# Side-chain requirements of a minibinder against a DUF2190 protein

A surface that mixes exposed hydrophobic side chains with charged ones poses a double problem: a binder must shield the former from water without leaving the latter buried and unpaired. The target, a DUF2190 domain-containing protein from Betaproteobacteria, presented such a surface across its strands, its loops and a short helix. All structures and binding outcomes described here were computational predictions, and none was measured experimentally.

Target sequence: MIIDKRNEFASATALNTGGAGTYNVGNVIDLSVPHDLGGDGALYLVIQADTTITAGASGTVAFQLVSDAGSALETDGSQTVHFSTGTRTVGDGIPAGTVLAAVQLPMEGSKPYERFIGIQQVTGTAAVTAGKINAFLTPDVARWKAYDSPSQV

Starting 66-residue binder: SMSPEMQAQLKMMKRFLENTEKNGYGNIEVEAGPDATPEQQEANKQFLKELIEAIQEILEEEEEQQ

Modelled complex:
């Protein structure tokens, strides 16, 4: 178990090219606590296209943050979906560098987080033919600024 | 000094910034999901802008300190 509040799900990780369906992408993070994430300050999810994402004609993608009680995150709808980018038509390609998500993890008024979390690719209509993503958790800007504060620069 | 955990996070953020710069900041598109309110969407954009600025400043300072 390598869970830390700053762990990454994916780093230049290739997307699944298997056609319409739901696929786990990258690493699964073990939260140690299958409930809501603790009150150690806000965590943010960032998802970015590392390389340009392409797909067959009319292909669509969505990315979602999911949790599950088991480390083999289910893709059959029994996993808990906490966030989705929504379905996006790939079109001529999603350019490298595109930030697909930058959101605070939903903590209140939402479903409890189970022990294991990860990123799922939801492909519609046609297969993804190329593309890699970065996906990670980051602390709030205040924590990054705290690292910078002692220098007074 | 920066903890080993924060150093690992900074390396990940550096890769994120390099990819963003490679395609220009004009390609930064921020999705907030279908349930986000307009206020949340704006907050997410502001979060990303502030995060990028904070990490850039840390990286510049580390280069100066050697």

The binder began with two helices lying against the target and a short strand paired with the backbone of target Val99. At each step, a script applied mutations to the best design so far, and they were carried forward only if the variant outperformed it.

(1) Mutating arginine 15 to lysine and phenylalanine 47 to leucine left predicted binding essentially unchanged. In the first helix, Lys15 lost the salt bridge to target Asp50; in the second, Leu47 still met target Tyr44 but not Val141. Neither lost contact seemed essential here.

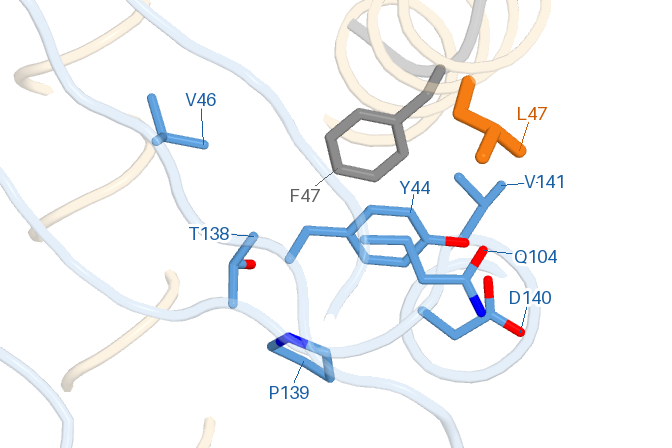
Phenylalanine 47 (gray, old) to leucine (orange, new), with target residues including Tyr44 and Val141 in blue. Each close-up shows one of several predicted models, with close polar atoms joined by dashes; a bond that most other predictions lack is treated as absent in the text.

(2) Glutamate 5 to tryptophan, methionine 6 to phenylalanine and glycine 33 to glutamine performed on a par with the starting design in silico. Position 5 moved from target Arg6 to Tyr147, Phe6 kept methionine's aromatic partners, and the loop residue Gln33 reached target Phe83. The added bulk brought no evident net benefit.

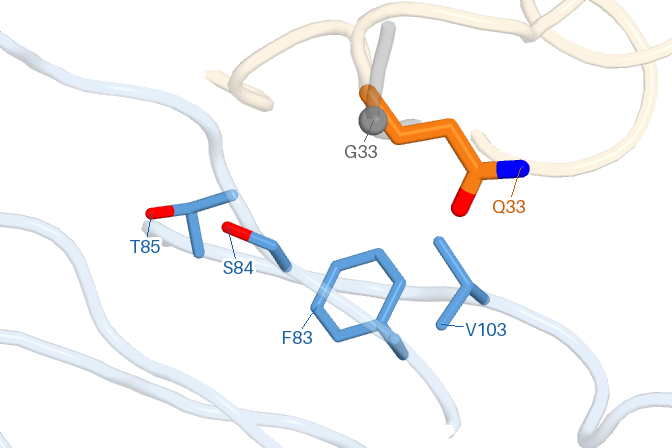
Glycine 33 to glutamine, beside target Phe83, Ser84 and Thr85.

(3) Predicted binding held level with glutamate 5 to aspartate, arginine 15 to lysine and glutamate 29 to aspartate. Asp5 approached the like-charged target Asp4, while positions 15 and 29 lost their salt bridges to target Asp50 and Arg88. The contacts did not explain why this was tolerated.

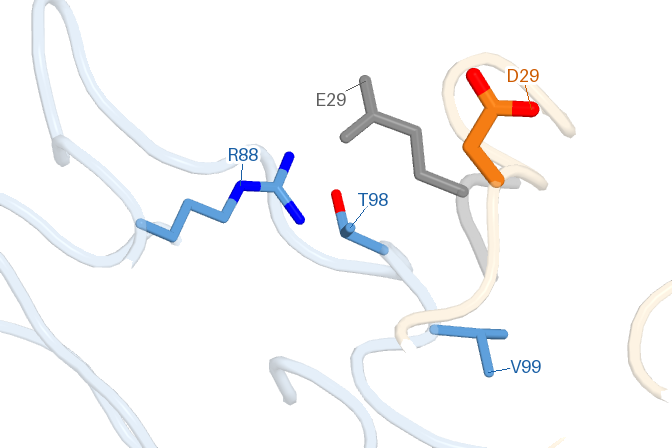
Glutamate 29 to aspartate, with target Arg88, Thr98 and Val99.

(4) Glutamate 5 to lysine, methionine 6 to isoleucine and asparagine 19 to serine made predicted binding weaker. The variant could not be placed reliably. Lysine may have been repelled by target Arg6, or serine may have been too short to preserve the hydrogen bond to target Asp50.

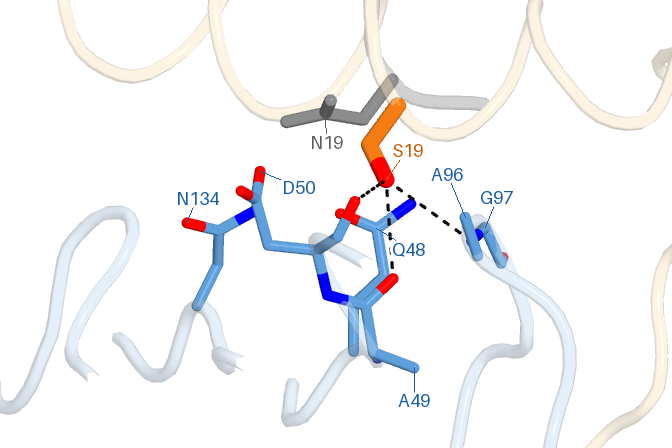
Asparagine 19 to serine, near target Gln48 and Asp50.

(5) A variant changing methionine 2 to aspartate and glutamate 31 to glutamine outperformed the starting design in silico and became the best design so far. Asp2, in the N-terminal loop, stayed against target Tyr147, which binder Leu10 now also reached. On the strand, Gln31 settled against target Thr85, which glutamate had only grazed. Either mutation could have supplied the gain.

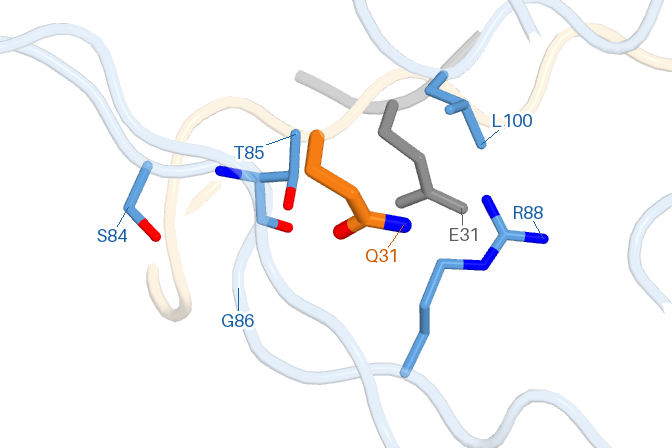
Glutamate 31 to glutamine, with target Thr85, Arg88 and Leu100.

(6) With glutamate 5 to aspartate and glutamine 9 to leucine, predicted binding was weaker. Glu5 had lacked a steady partner, but Gln9 had hydrogen-bonded to the backbone of target Leu137, which a leucine side chain cannot do. That loss was a possible cause, although no dependable structure emerged to support it.

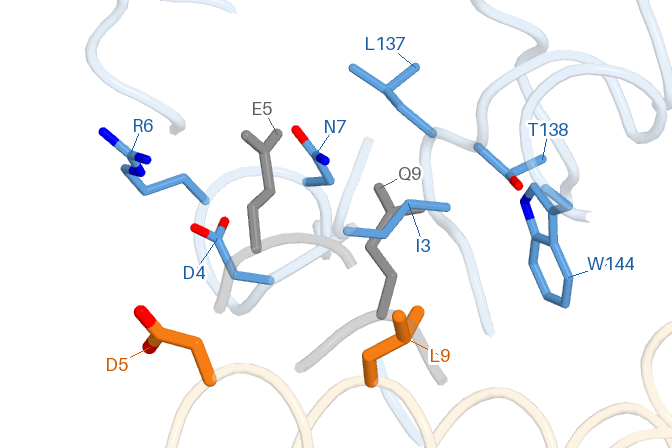
Glutamine 9 to leucine and glutamate 5 to aspartate, near target Arg6, Leu137 and Trp144.

(7) Leucine 10 to valine with glutamine 31 to arginine underperformed in silico. Val10 maintained contact with target Trp144 and Tyr147, but Arg31 only brushed target Thr85, and binder Gln9 left target Asn7. A positive charge near target Arg88 may have been unfavorable.

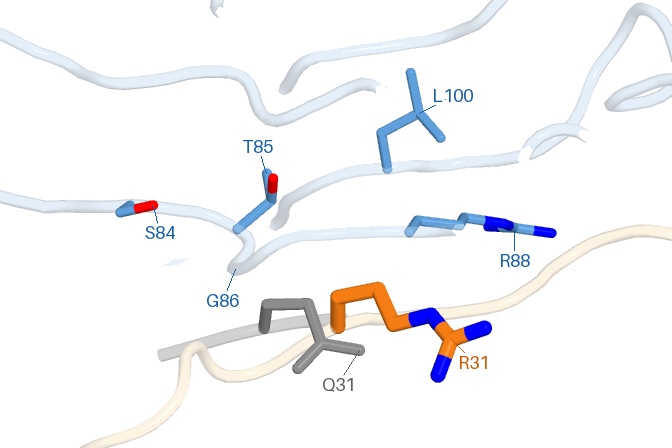
Glutamine 31 to arginine, beside target Thr85 and Arg88.

(8) Glutamine 9 to leucine, arginine 15 to histidine, leucine 48 to isoleucine and glutamate 61 to alanine gave stronger predicted binding and were all retained. Leu9 gave up glutamine's hydrogen bond and lay against target Thr138 and Trp144. His15 hydrogen-bonded to target Asp50 and Asn134 instead of Ser11. In the second helix, Ile48 extended its contact from target Val99 to Val46 and Ala102, while Ala61 removed a negative charge beside target Asp148. Fuller hydrophobic burial and reduced repulsion were plausible contributors, but no mutation was isolated, and Leu9 had also appeared in the weaker variant of step 6.

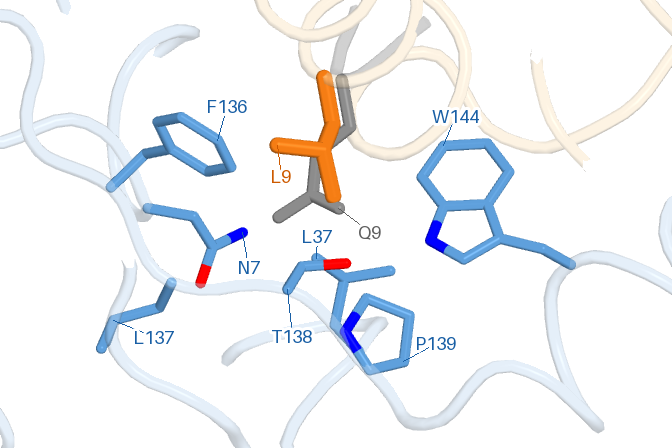
Glutamine 9 to leucine, with target Leu137, Thr138 and Trp144.

(9) Mutation of alanine 8 to isoleucine and glutamate 50 to threonine made predicted binding much weaker. Ile8 reached target Asp4, whereas the shorter Thr50 nearly lost target Val141. Binder Leu10, Met12 and Phe16 also lost contacts as Asn19 gained hydrogen bonds, suggesting that the first helix had shifted unfavorably.

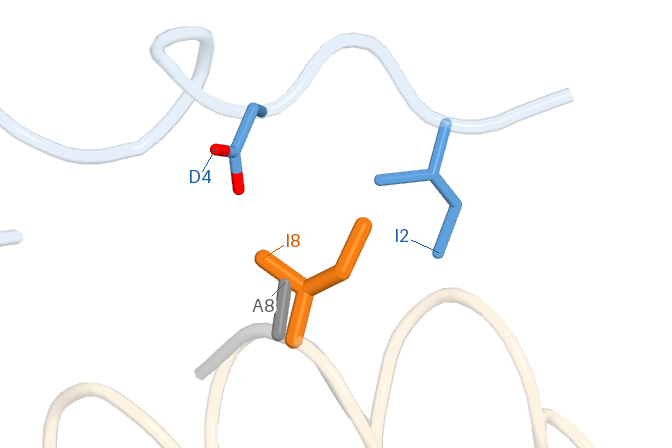
Alanine 8 to isoleucine, near target Ile2 and Asp4.

(10) The combination of proline 34 to lysine, asparagine 44 to alanine, phenylalanine 47 to glutamate and glutamate 62 to valine underperformed severely in silico. Its position on the target was uncertain. Alanine could not reproduce the side-chain hydrogen bond to the backbone of target Ala102, but the likelier cost was a carboxylate where Phe47 had covered target Tyr44 and Val141.

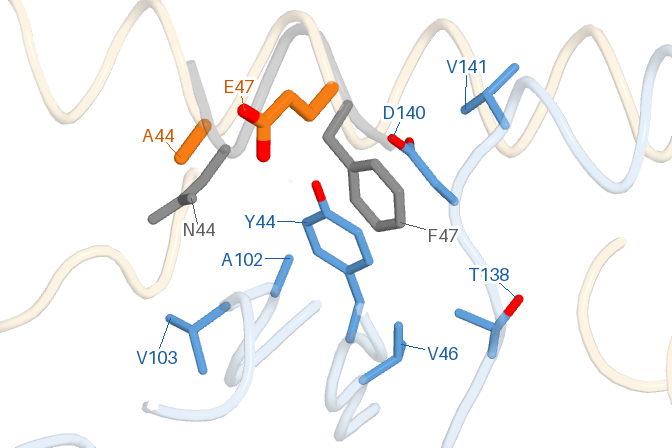
Phenylalanine 47 to glutamate and asparagine 44 to alanine, overlaid on the earlier design's pose near target Tyr44, Ala102 and Val141.

(11) Glutamate 5 to lysine, phenylalanine 16 to arginine and threonine 20 to alanine yielded far weaker predicted binding, with no trustworthy model of the complex. Phe16 had rested among target Val46, Val99 and Phe136, probably a poor environment for a charge. The other mutations removed the groups that had formed a salt bridge with target Arg6 and a hydrogen bond with target Gln48.

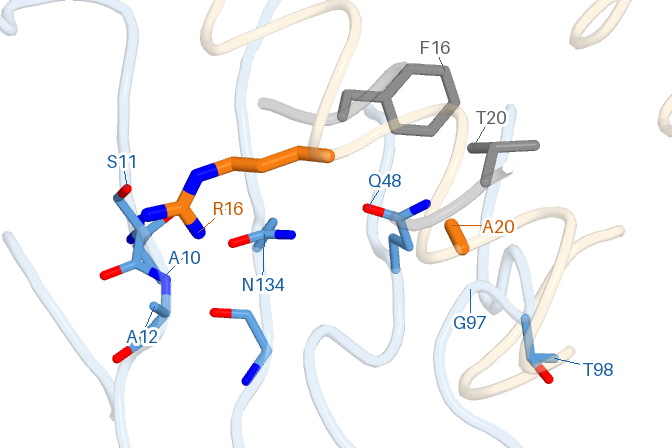
Phenylalanine 16 to arginine and threonine 20 to alanine, overlaid on the earlier design's pose near target Gln48 and Asn134.

(12) After glutamine 7 to leucine, leucine 10 to tyrosine, phenylalanine 16 to valine and asparagine 44 to leucine, predicted binding was much weaker. The binding mode was unresolved. Valine, although hydrophobic, may have been too small to replace the ring at position 16, and Tyr10 may have crowded target Trp144 and Tyr147.

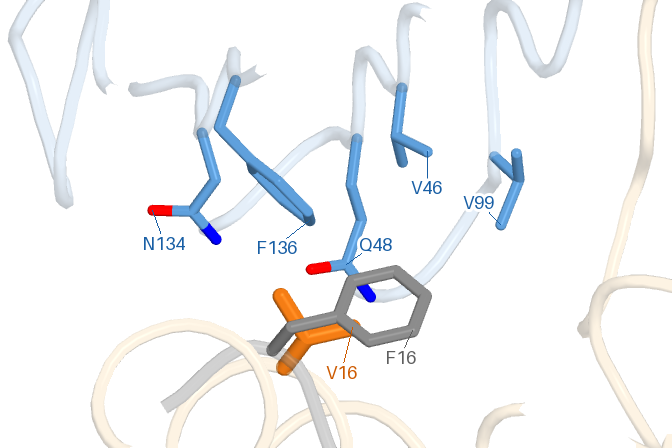
Phenylalanine 16 to valine, among target Val46, Val99 and Phe136.

(13) Glutamine 31 to glutamate with glutamate 60 to lysine outperformed the best design so far in silico and replaced it. The restored Glu31 lost glutamine's contact with target Thr85 but formed a salt bridge with target Arg88, which it had not made at the start. Binder Asp2 and Asn19 gained hydrogen bonds to the target backbone. Position 60 had no lasting partner before or after, making the salt bridge the more direct explanation, though an unproven one.

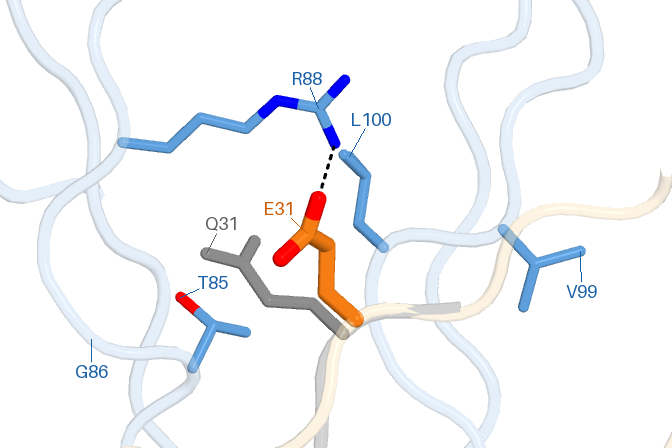
Glutamine 31 to glutamate, with target Arg88 and Leu100.

(14) Methionine 6 to phenylalanine and alanine 32 to valine sharply weakened predicted binding. Phe6 retained target Trp144 and Tyr147 but lost Pro139 and Arg143, and binder Asp2 lost the salt bridge it had by then formed with Arg143. Val32 merely skimmed target Thr85. The rigid ring, tolerated in step 2, perhaps conflicted with the polar contacts since established around Asp2.

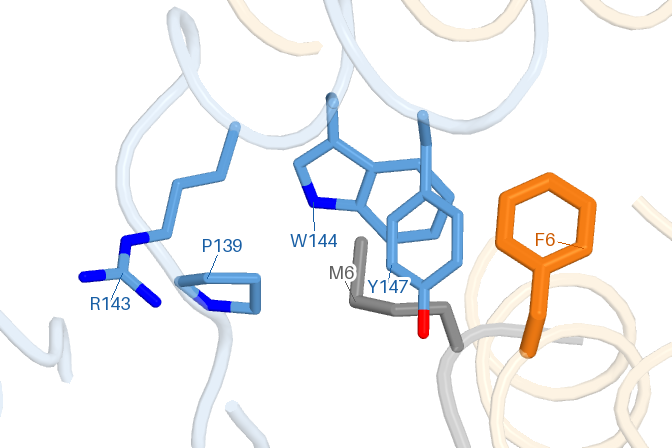
Methionine 6 to phenylalanine, among target Pro139, Arg143, Trp144 and Tyr147.

(15) With serine 1 to threonine and phenylalanine 47 to tryptophan, the design underperformed by a wide margin in silico. Thr1 leaned on target Tyr147 in place of a backbone hydrogen bond to target Asp148. Trp47 kept phenylalanine's partners and added others, including a hydrogen bond to target Asp140. The contacts did not readily explain so large a decline.

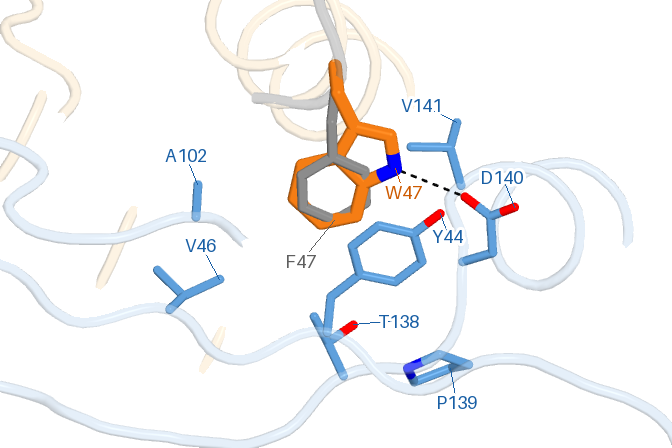
Phenylalanine 47 to tryptophan, near target Tyr44, Asp140 and Val141.

(16) Isoleucine 28 to leucine, proline 34 to lysine and asparagine 44 to alanine strengthened predicted binding and were carried forward. Leu28 left target Val99, Ala44 stayed against target Ala102, and binder Glu31 gained a backbone hydrogen bond to that alanine. Where proline had scarcely reached the target, Lys34 paired its backbone with that of target Ser84 and Thr85. Because proline lacks an amide hydrogen and restricts the chain, its removal may have mattered more than lysine's charge. Lys34 and Ala44 had both appeared in step 10, which cast further suspicion on Glu47 there.

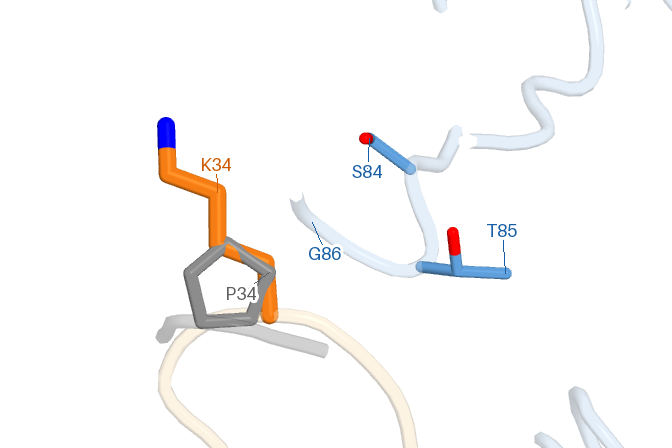
Proline 34 to lysine, alongside target Ser84, Thr85 and Gly86.

(17) Changing glutamate 5 to methionine and alanine 44 to proline left predicted binding far weaker. Met5 shifted to target Asp36, while binder Ser1 and Asp2 lost polar links to target Asp148 and Arg143. Pro44 still touched target Ala102 but may have strained the second helix.

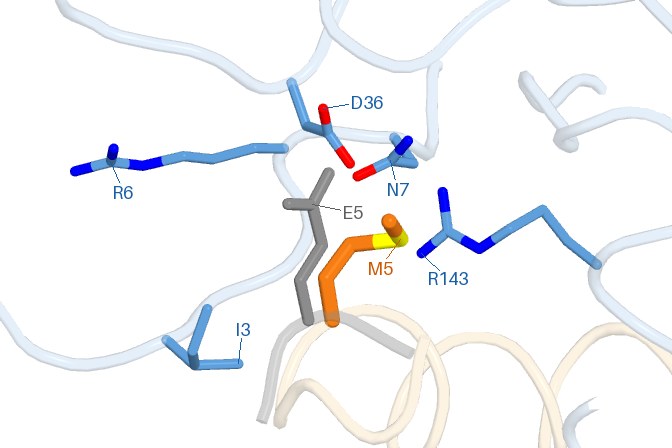
Glutamate 5 to methionine, near target Arg6, Asp36 and Arg143.

(18) Glutamate 5 to aspartate, methionine 12 to valine and lysine 49 to leucine produced stronger predicted binding and were kept. Whereas glutamate had made only glancing contact, Asp5 formed a salt bridge with target Arg6 and a hydrogen bond to the backbone of target Asp36. Val12 retained target Glu8 and Phe136 but lost Ser11 and Asn134, and position 49 remained outside the interface. Asp5 had accompanied no gain in steps 3 and 6, so any benefit probably depended on its altered surroundings.

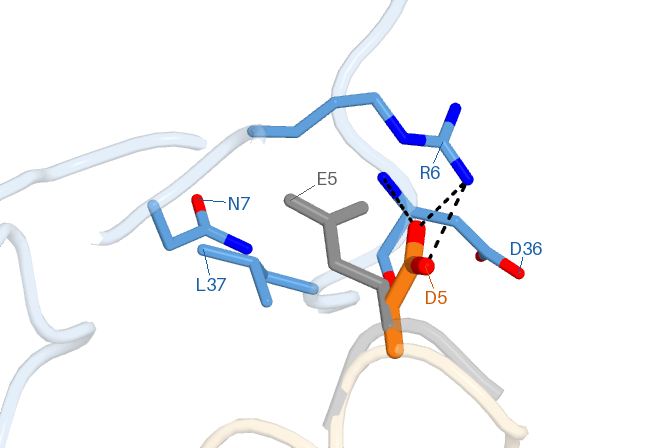
Glutamate 5 to aspartate, with target Arg6 and Asp36.

(19) Reverting aspartate 2 to methionine, aspartate 5 to glutamate and leucine 9 to glutamine gave a variant that greatly underperformed in silico. Met2 lost the bonds to target Arg143 and Asp148, and Glu5 exchanged the salt bridge with target Arg6 for proximity to the like-charged Asp36. Gln9 regained its hydrogen bond to target Leu137, which apparently did not compensate.

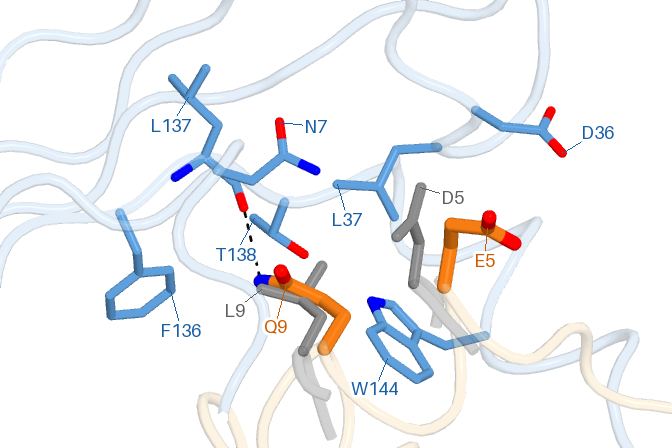
Leucine 9 to glutamine and aspartate 5 to glutamate, near target Asp36, Leu137 and Trp144.

The design from step 18 was the best overall, with a confidently modelled interface and far stronger predicted binding than the start.

Final sequence: SDSPDMQALLKVMKHFLENTEKNGYGNLEVEAGKDATPEQQEAAKQFILELIEAIQEILKAEEEQQ

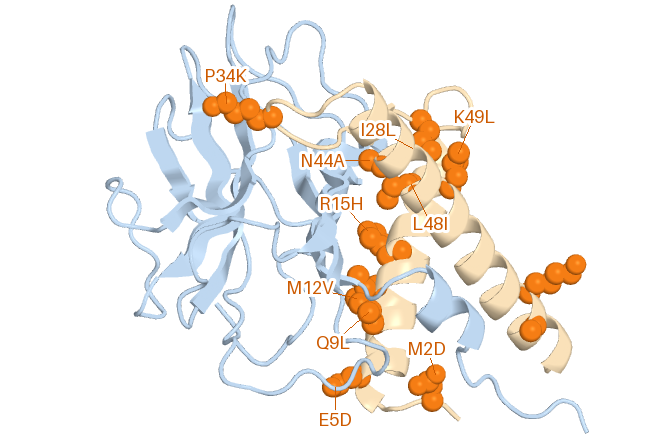
The whole final complex, with the target pale blue, the binder pale orange and side chains that differ from the start as orange spheres.

The predictions favored a hydrophobic center. Binder Phe16 and Ile48 covered the target strands around Val46 and Val99, while Met6, Leu9, Leu10, Met13, Leu51, Ile55 and Ile58 surrounded target Trp144. Position 47 suited a moderately sized hydrophobic residue against target Tyr44. At the edges, the favored binder residues were polar: Asp2 and Asp5 opposite target Arg143 and Arg6, Glu29 and Glu31 near target Arg88, and His15, Asn19 and Thr20 hydrogen-bonding around target Gln48 and Asp50. Backbone pairing at binder positions 29, 31 and 34 completed the interface.

The predictions disfavored variants carrying a charged or small residue at binder position 16, glutamate or tryptophan at 47, lysine at 5 or proline at 44, as well as those that loosened the N-terminal polar contacts. Every step combined mutations, so these preferences remained inferences.